# Nanobody substitutions against a Planctomycetota Hpt domain-containing protein

The target is an Hpt domain-containing protein from Planctomycetota.

Target sequence: MADQSSRPGSGPIHSEFAGDPEMKELIELFLSELPQRIESINAAFRDGDAATLTRLTHQLRGASAGYGFPTLGSAAGEIEDRLRTLGKAAAPLALAKVSAEVNTLIDLCRRASAA

Starting nanobody, numbered sequentially along the chain: QVQLQESGGGLVQPGGSLTLSCAASGYTSSIAIMGWFRQAPGKENEGVAAITGSTGATTYADSVKGRFTISRDNAKDTVYLRMNSLKPEDTAIYYCASLSLDDRTGYIYTYWGQGTQVTVSS

Here is the predicted structure of the unmutated complex.
Amino acid sequence: MADQSSRPGSGPIHSEFAGDPEMKELIELFLSELPQRIESINAAFRDGDAATLTRLTHQLRGASAGYGFPTLGSAAGEIEDRLRTLGKAAAPLALAKVSAEVNTLIDLCRRASAA
Amino acid sequence: QVQLQESGGGLVQPGGSLTLSCAASGYTSSIAIMGWFRQAPGKENEGVAAITGSTGATTYADSVKGRFTISRDNAKDTVYLRMNSLKPEDTAIYYCASLSLDDRTGYIYTYWGQGTQVTVSS
């Protein structure tokens, strides 16, 4: 369980529900919204707004799990949990502590969209 | 690419003052946040103060409010931490940090300085 090297593949990530025709349109809608979610995350960084970033990762955590992207949901959840722990004193500085994890989340969003 | 250099640390008596500075080089227009963190022996890294590049808004850890002041010279990409009423509990290595955003890719780059020691000792 200490081996993290298998997590960041370079290829597309597909929904666990990709074979369900009832989910196809919902998955496509979710994926179409990911670029805007990335832009909102970047705006929160630009403004130093850790509270907004916490809310955005909370929303993405839930949506990603619901549309069959558990790796994306877990990455969002780790950021959310870390920010809630770090943000009690100097919340904007918590952003410096999660920047690498946010970059990983952005990569995962792109790999999901490439599918 | 931003490189950060801290200065101004040293040994001071309780109740004394120091001013830390952090000069950014590599000239980037995308610095979103600059700030100070500190790490005391055996303790976690703690955020101390931050200032946004966009509005100049400041934020402080509760432990330093009223005693520390962060400011920024936007023309020189330099941030300062004026520390007054220093206590032994403020003893730590102080690190400057910078968050830069690449608008083209959305990636966030965090740069850290090498640290400057502040020792408050009676």

All structures and binding outcomes here are computed predictions, not measurements.

## Ala50Phe

The mutant bearing Ala50Phe is predicted to engage the target less tightly than its parent, the starting design. Ala50 in CDR2 rests against target Leu93, and phenylalanine extends that contact to Pro92 and Ala96. These are suitable nonpolar partners, so the problem may be too little room for the ring. Ala50 stays.

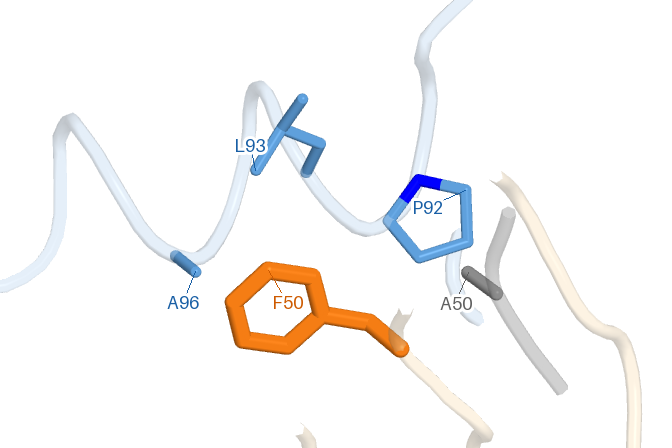
Ala50Phe beside target Pro92, Leu93 and Ala96, with the old side chain in gray, the new one in orange and target residues in blue. The close-ups each come from a single predicted structure, whose polar contacts are dashed; the text goes by what most predictions agree on, which may be fewer bonds.

## Ser54Ala

In a word, the prediction for Ser54Ala is neutral. This CDR2 serine only grazes target Arg46 and Asp47, and alanine still grazes Arg46. The hydroxyl seems to contribute little here, and the parent is kept.

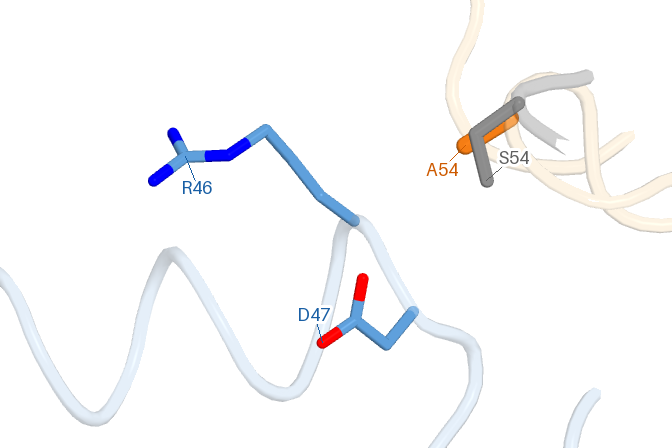
Ser54Ala near target Arg46 and Asp47.

## Thr105Pro

Thr105Pro appears to impair binding in the model. Thr105 in CDR3 makes a backbone hydrogen bond to target Arg110. Proline restricts the backbone and could disturb that geometry, but the mutant has no reliable pose in which to check this. Thr105 stays.

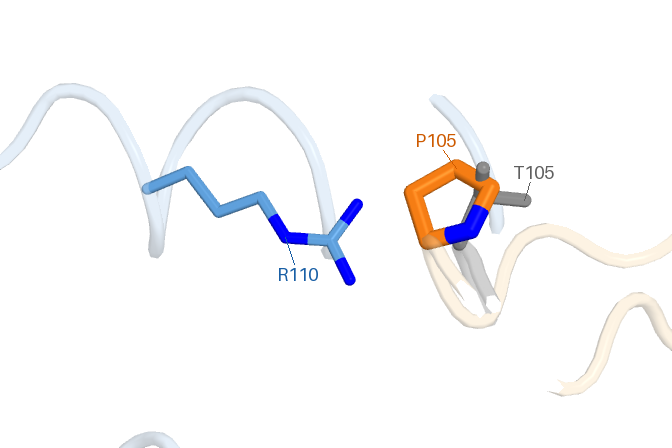
Thr105Pro with target Arg110.

## Leu101Tyr

Leu101Tyr is predicted to be detrimental to binding. Leu101 in CDR3 lies against target Asn42. Tyrosine keeps that contact, adds a hydrogen bond to it and reaches target Arg46. The contacts alone do not explain the loss, and leucine is retained.

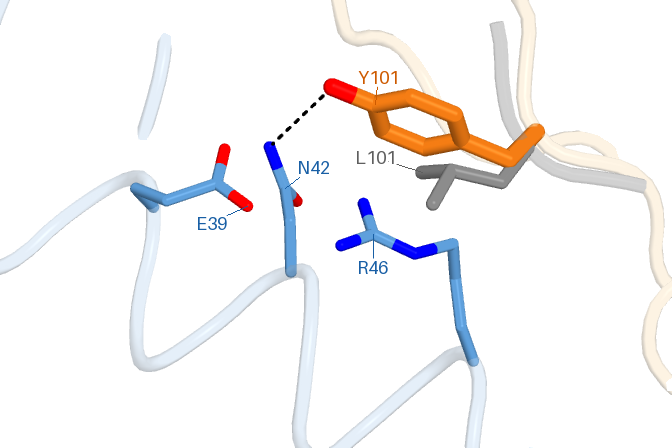
Leu101Tyr with target Glu39, Asn42 and Arg46.

## Tyr107Phe

Next to the parent, the Tyr107Phe mutant is expected to bind about equally well. The CDR3 tyrosine lies across Asn103, Ile106 and Asp107 on a target helix, hydrogen bonding to Asp107 and Arg110. Phenylalanine keeps only the packing against Asn103 and Ile106, while binder Ala50 picks up target Pro92. The ring probably matters more than its hydroxyl. The parent is unchanged.

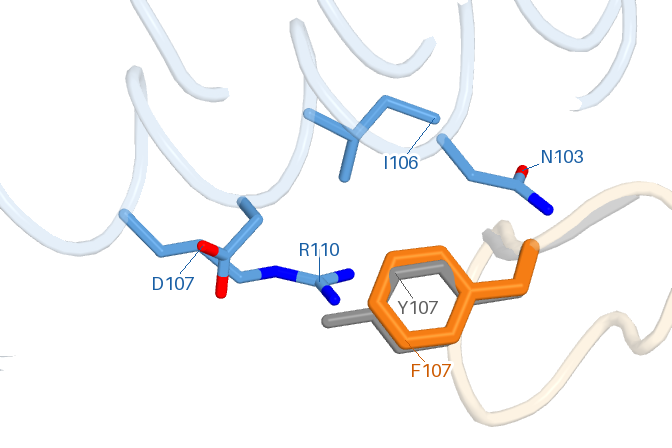
Tyr107Phe with target Asn103, Ile106, Asp107 and Arg110.

## Ala32Val

With Ala32Val, the nanobody is predicted to hold the target more tightly than the parent does. Ala32 in CDR1 hardly reaches target Phe45 and Arg46, whereas valine sits against Arg46. Arginine has a nonpolar stretch below its charged tip, which may suit the added methyl groups. This mutant becomes the parent.

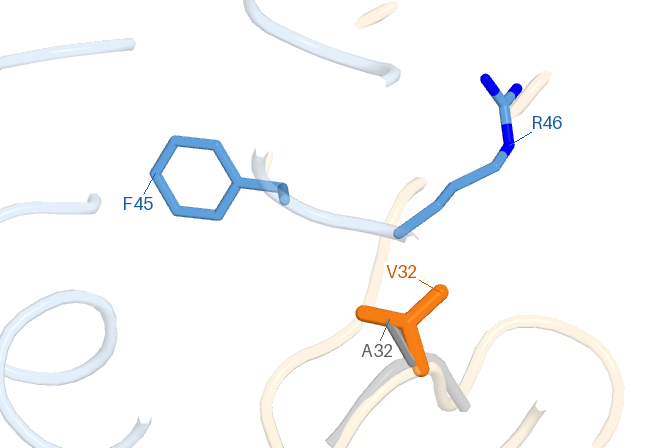
Ala32Val beside target Phe45 and Arg46.

## Thr52Val

My one-word summary of the prediction for Thr52Val is better. Thr52 in CDR2 just brushes target Asp47. Valine has nearly the same shape, with a methyl replacing the hydroxyl, and lightly touches target Arg46, Asp47, Gly48 and Pro92. Such faint contacts do not settle the reason, but covering a methyl may cost less than covering a hydroxyl with no partner. Val52 joins Val32 in the parent.

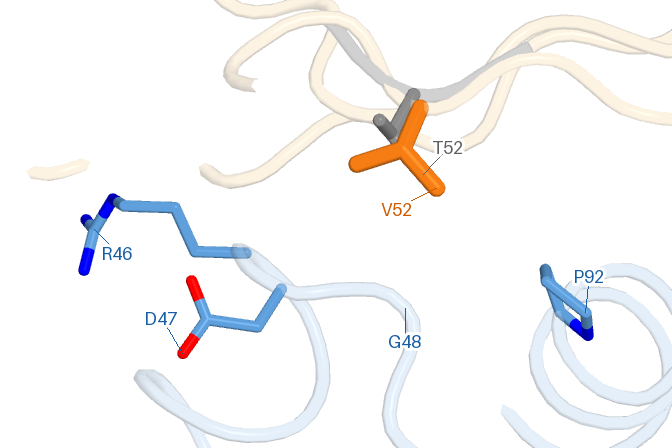
Thr52Val near target Arg46, Asp47, Gly48 and Pro92.

## Tyr107Phe on the Ala32Val + Thr52Val parent

In this background, Tyr107Phe appears to have essentially no effect on modelled binding. The ring again stays against target Asn103 and Ile106 while giving up the contacts with Asp107 and Arg110. That supports the view that the hydroxyl is dispensable, but with nothing gained, tyrosine stays.

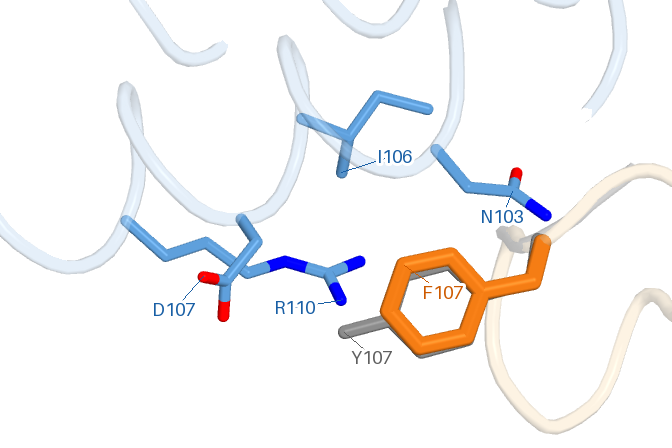
Tyr107Phe in the updated parent, with target Asn103, Ile106, Asp107 and Arg110.

## Thr105Trp

Thr105Trp looks detrimental to predicted binding. The backbone hydrogen bond to target Arg110 disappears, and the indole only skims Ile106 and Arg110. Binder Leu99, Leu101 and Ile108 gain contacts with target Ala96, Arg46 and Val102, respectively, apparently without making up the loss. Together with the proline result, this suggests that the local shape of CDR3 matters. Thr105 is kept.

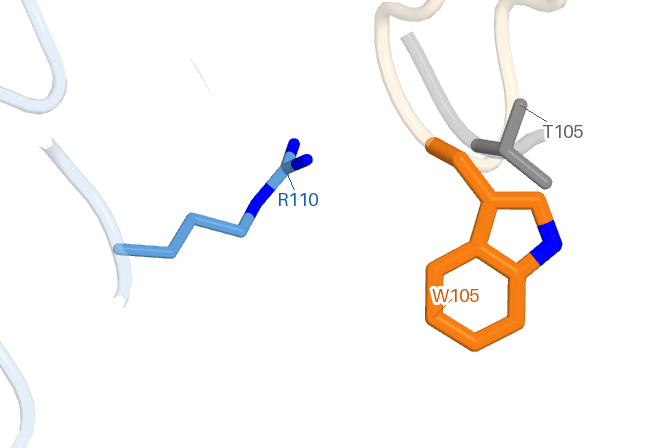
Thr105Trp beside target Arg110.

## Tyr107Trp

Compared with the parent, the Tyr107Trp mutant is predicted to bind worse. Tryptophan touches target Asn103 and Asp107 but loses Ile106 and both of tyrosine's hydrogen bonds. Neighbouring binder Gly106 also loses its backbone hydrogen bond to target Asn42. Since phenylalanine manages without the hydroxyl, the likelier cause is a larger ring that misses Ile106 and nudges the loop. Tyr107 stays.

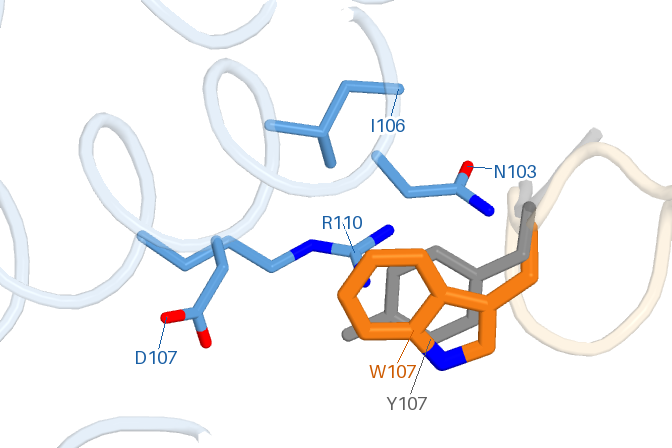
Tyr107Trp with target Asn103, Ile106, Asp107 and Arg110.

## Leu101Phe

The mutant carrying Leu101Phe is expected to engage the target less tightly than the parent. Phenylalanine keeps leucine's contact with target Asn42 and adds Arg46, while binder Leu99 and Ile108 pick up target Ala96 and Val102. However, binder Asp103 loses its salt bridge to Arg46, and Gly106 loses its hydrogen bond to Asn42. Both aromatics tried here reach Arg46 and fare worse, so a ring may crowd this polar patch. Leu101 remains.

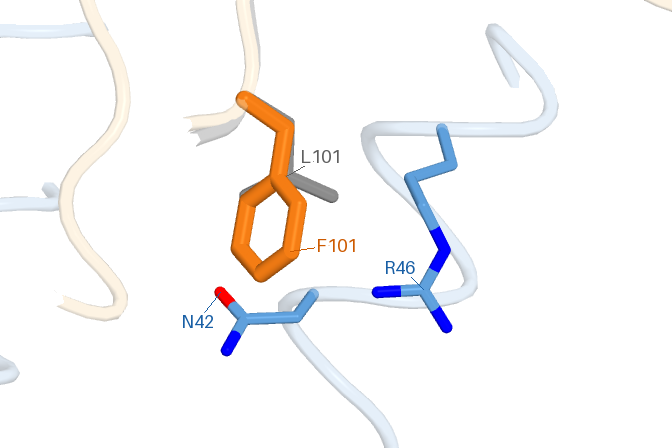
Leu101Phe beside target Asn42 and Arg46.

## Leu99Phe

For Leu99Phe, the predicted outcome in a word is worse. In this parent, Leu99 of CDR3 sits against target Phe45 and Leu95, and phenylalanine trades both for Ala96. Binder Val32 and Ile33 now touch Phe45, and Ser54 hydrogen bonds to the backbone of target Arg46. Meanwhile, framework Phe37 loses target Ala96 and Lys97, and framework Asn45 loses its backbone hydrogen bond to Lys97. The ring seems to shift how the whole nanobody sits, and it is not kept.

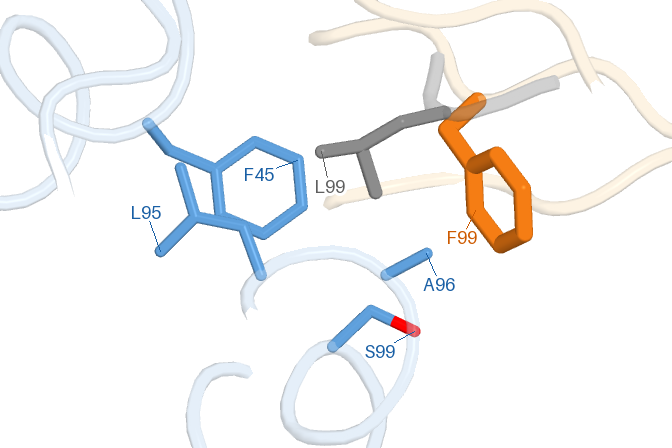
Leu99Phe with target Phe45, Leu95, Ala96 and Ser99.

## Leu99Ile

Leu99Ile appears to improve binding in the model. Isoleucine keeps the contacts with target Phe45 and Leu95 and adds Ala96, which leucine touched in the starting design but misses in this parent. The two side chains are the same size, so branching closer to the backbone probably fits this hydrophobic patch better. Ile99 is carried forward alongside Val32 and Val52.

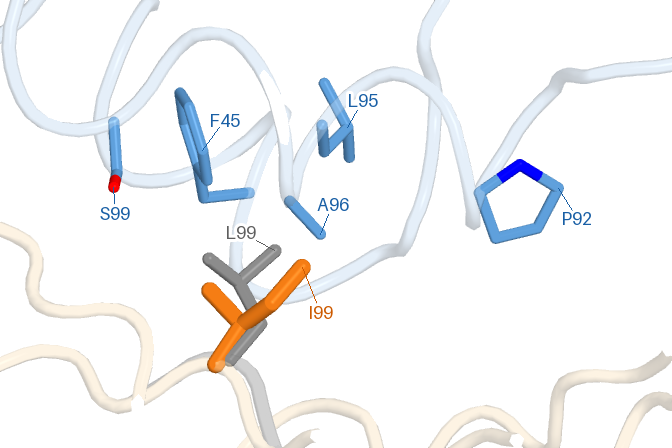
Leu99Ile with target Phe45, Pro92, Leu95, Ala96 and Ser99.

## Ile99Met

Ile99Met comes out as detrimental to predicted binding. Methionine still meets target Leu95 and Ala96 but lets go of Phe45, as phenylalanine did. Hydrophobicity alone seems insufficient, and a branched aliphatic side chain may be what holds the contact with Phe45. Ile99 stays.

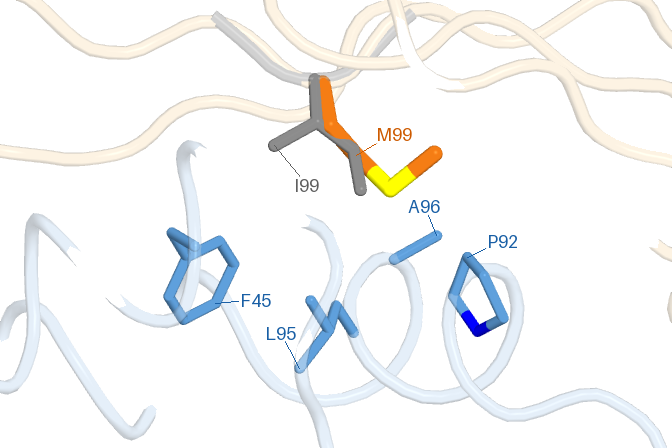
Ile99Met with target Phe45, Pro92, Leu95 and Ala96.

## Ala50Gly

Set beside the parent, the Ala50Gly mutant is predicted to bind about as well. Removing the methyl leaves only a faint contact with target Leu93, while binder Ser54 gains a hydrogen bond to the backbone of target Arg46. This position seems to tolerate shrinking better than it tolerates a ring. Alanine is retained.

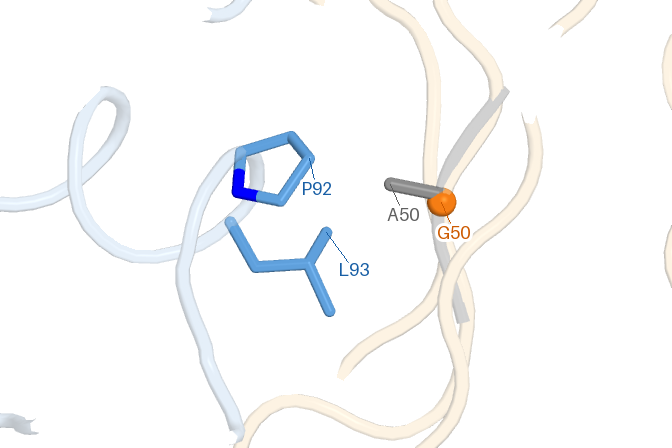
Ala50Gly near target Pro92 and Leu93.

## Tyr107Pro

The mutant with Tyr107Pro is predicted to engage the target far less tightly than the parent. Here tyrosine rests on target Asn103 and Ile106 without its earlier hydrogen bonds, and proline scarcely reaches even Asn103.

Other CDR3 contacts change too. Binder Arg104 gains a salt bridge to target Glu39 and a backbone hydrogen bond to Asn42, and binder Thr105 meets target Ile38. However, binder Asp103 loses its salt bridge to target Arg46, and binder Thr110 loses its hydrogen bond to the backbone of target Ala96. Proline probably both removes useful packing and reshapes the loop, so Tyr107 stays.

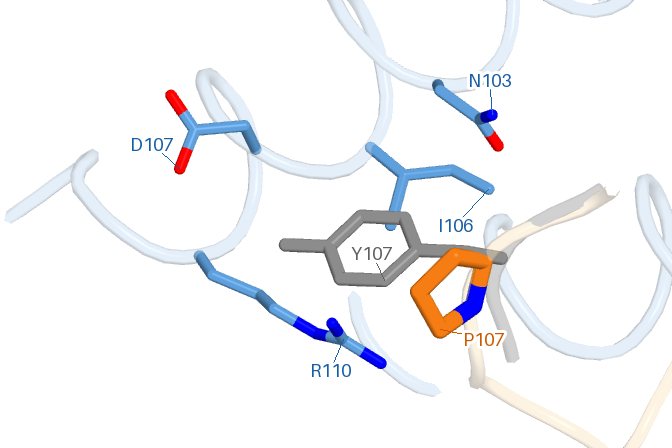
Tyr107Pro with target Asn103, Ile106, Asp107 and Arg110.

## The resulting design

The best design is Ala32Val + Thr52Val + Leu99Ile. It is predicted to bind far better than the starting nanobody, and its interface is modelled with confidence.

Final sequence: QVQLQESGGGLVQPGGSLTLSCAASGYTSSIVIMGWFRQAPGKENEGVAAIVGSTGATTYADSVKGRFTISRDNAKDTVYLRMNSLKPEDTAIYYCASISLDDRTGYIYTYWGQGTQVTVSS

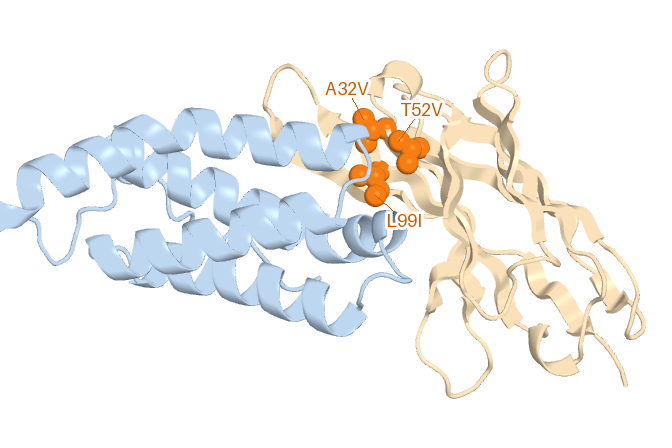
The final complex, with the target in pale blue, the binder in pale orange and the side chains that differ from the start as orange spheres.

## What this target wants from a binder

The predictions favor modest, branched nonpolar side chains on this mostly helical surface. Isoleucine at binder position 99 spans target Phe45, Leu95 and Ala96. Valine at 32 meets target Arg46, and valine at 52 settles against Asp47 in the final model. Position 50 does best staying small beside target Leu93, while serine and alanine do about equally well at 54.

CDR3 carries much of the interface. The models favor leucine at 101 against target Asn42, threonine at 105, and tyrosine or phenylalanine at 107 against target Asn103 and Ile106. They also suggest preserving the salt bridge from binder Asp103 to target Arg46 and the backbone hydrogen bonds from binder Thr105, Gly106 and Ile108 to target Arg110, Asn42 and Asn103, respectively.

Other contacts persist but were not tested by substitution. Binder Ile108 lies on target Phe45 and Ser99, and binder Thr110 hydrogen bonds to target Ala96 and Ser99. Binder Ile33 covers target Gly48, Thr59 meets Pro92, and framework Phe37 rests on Leu93, Ala96 and Lys97.

The predictions disfavor aromatic rings at binder positions 50, 99 and 101, methionine at 99, and tryptophan or proline at 105 and 107. Several of these add contacts yet lower predicted binding, so they point toward refining the fit while leaving the shape of CDR3 intact.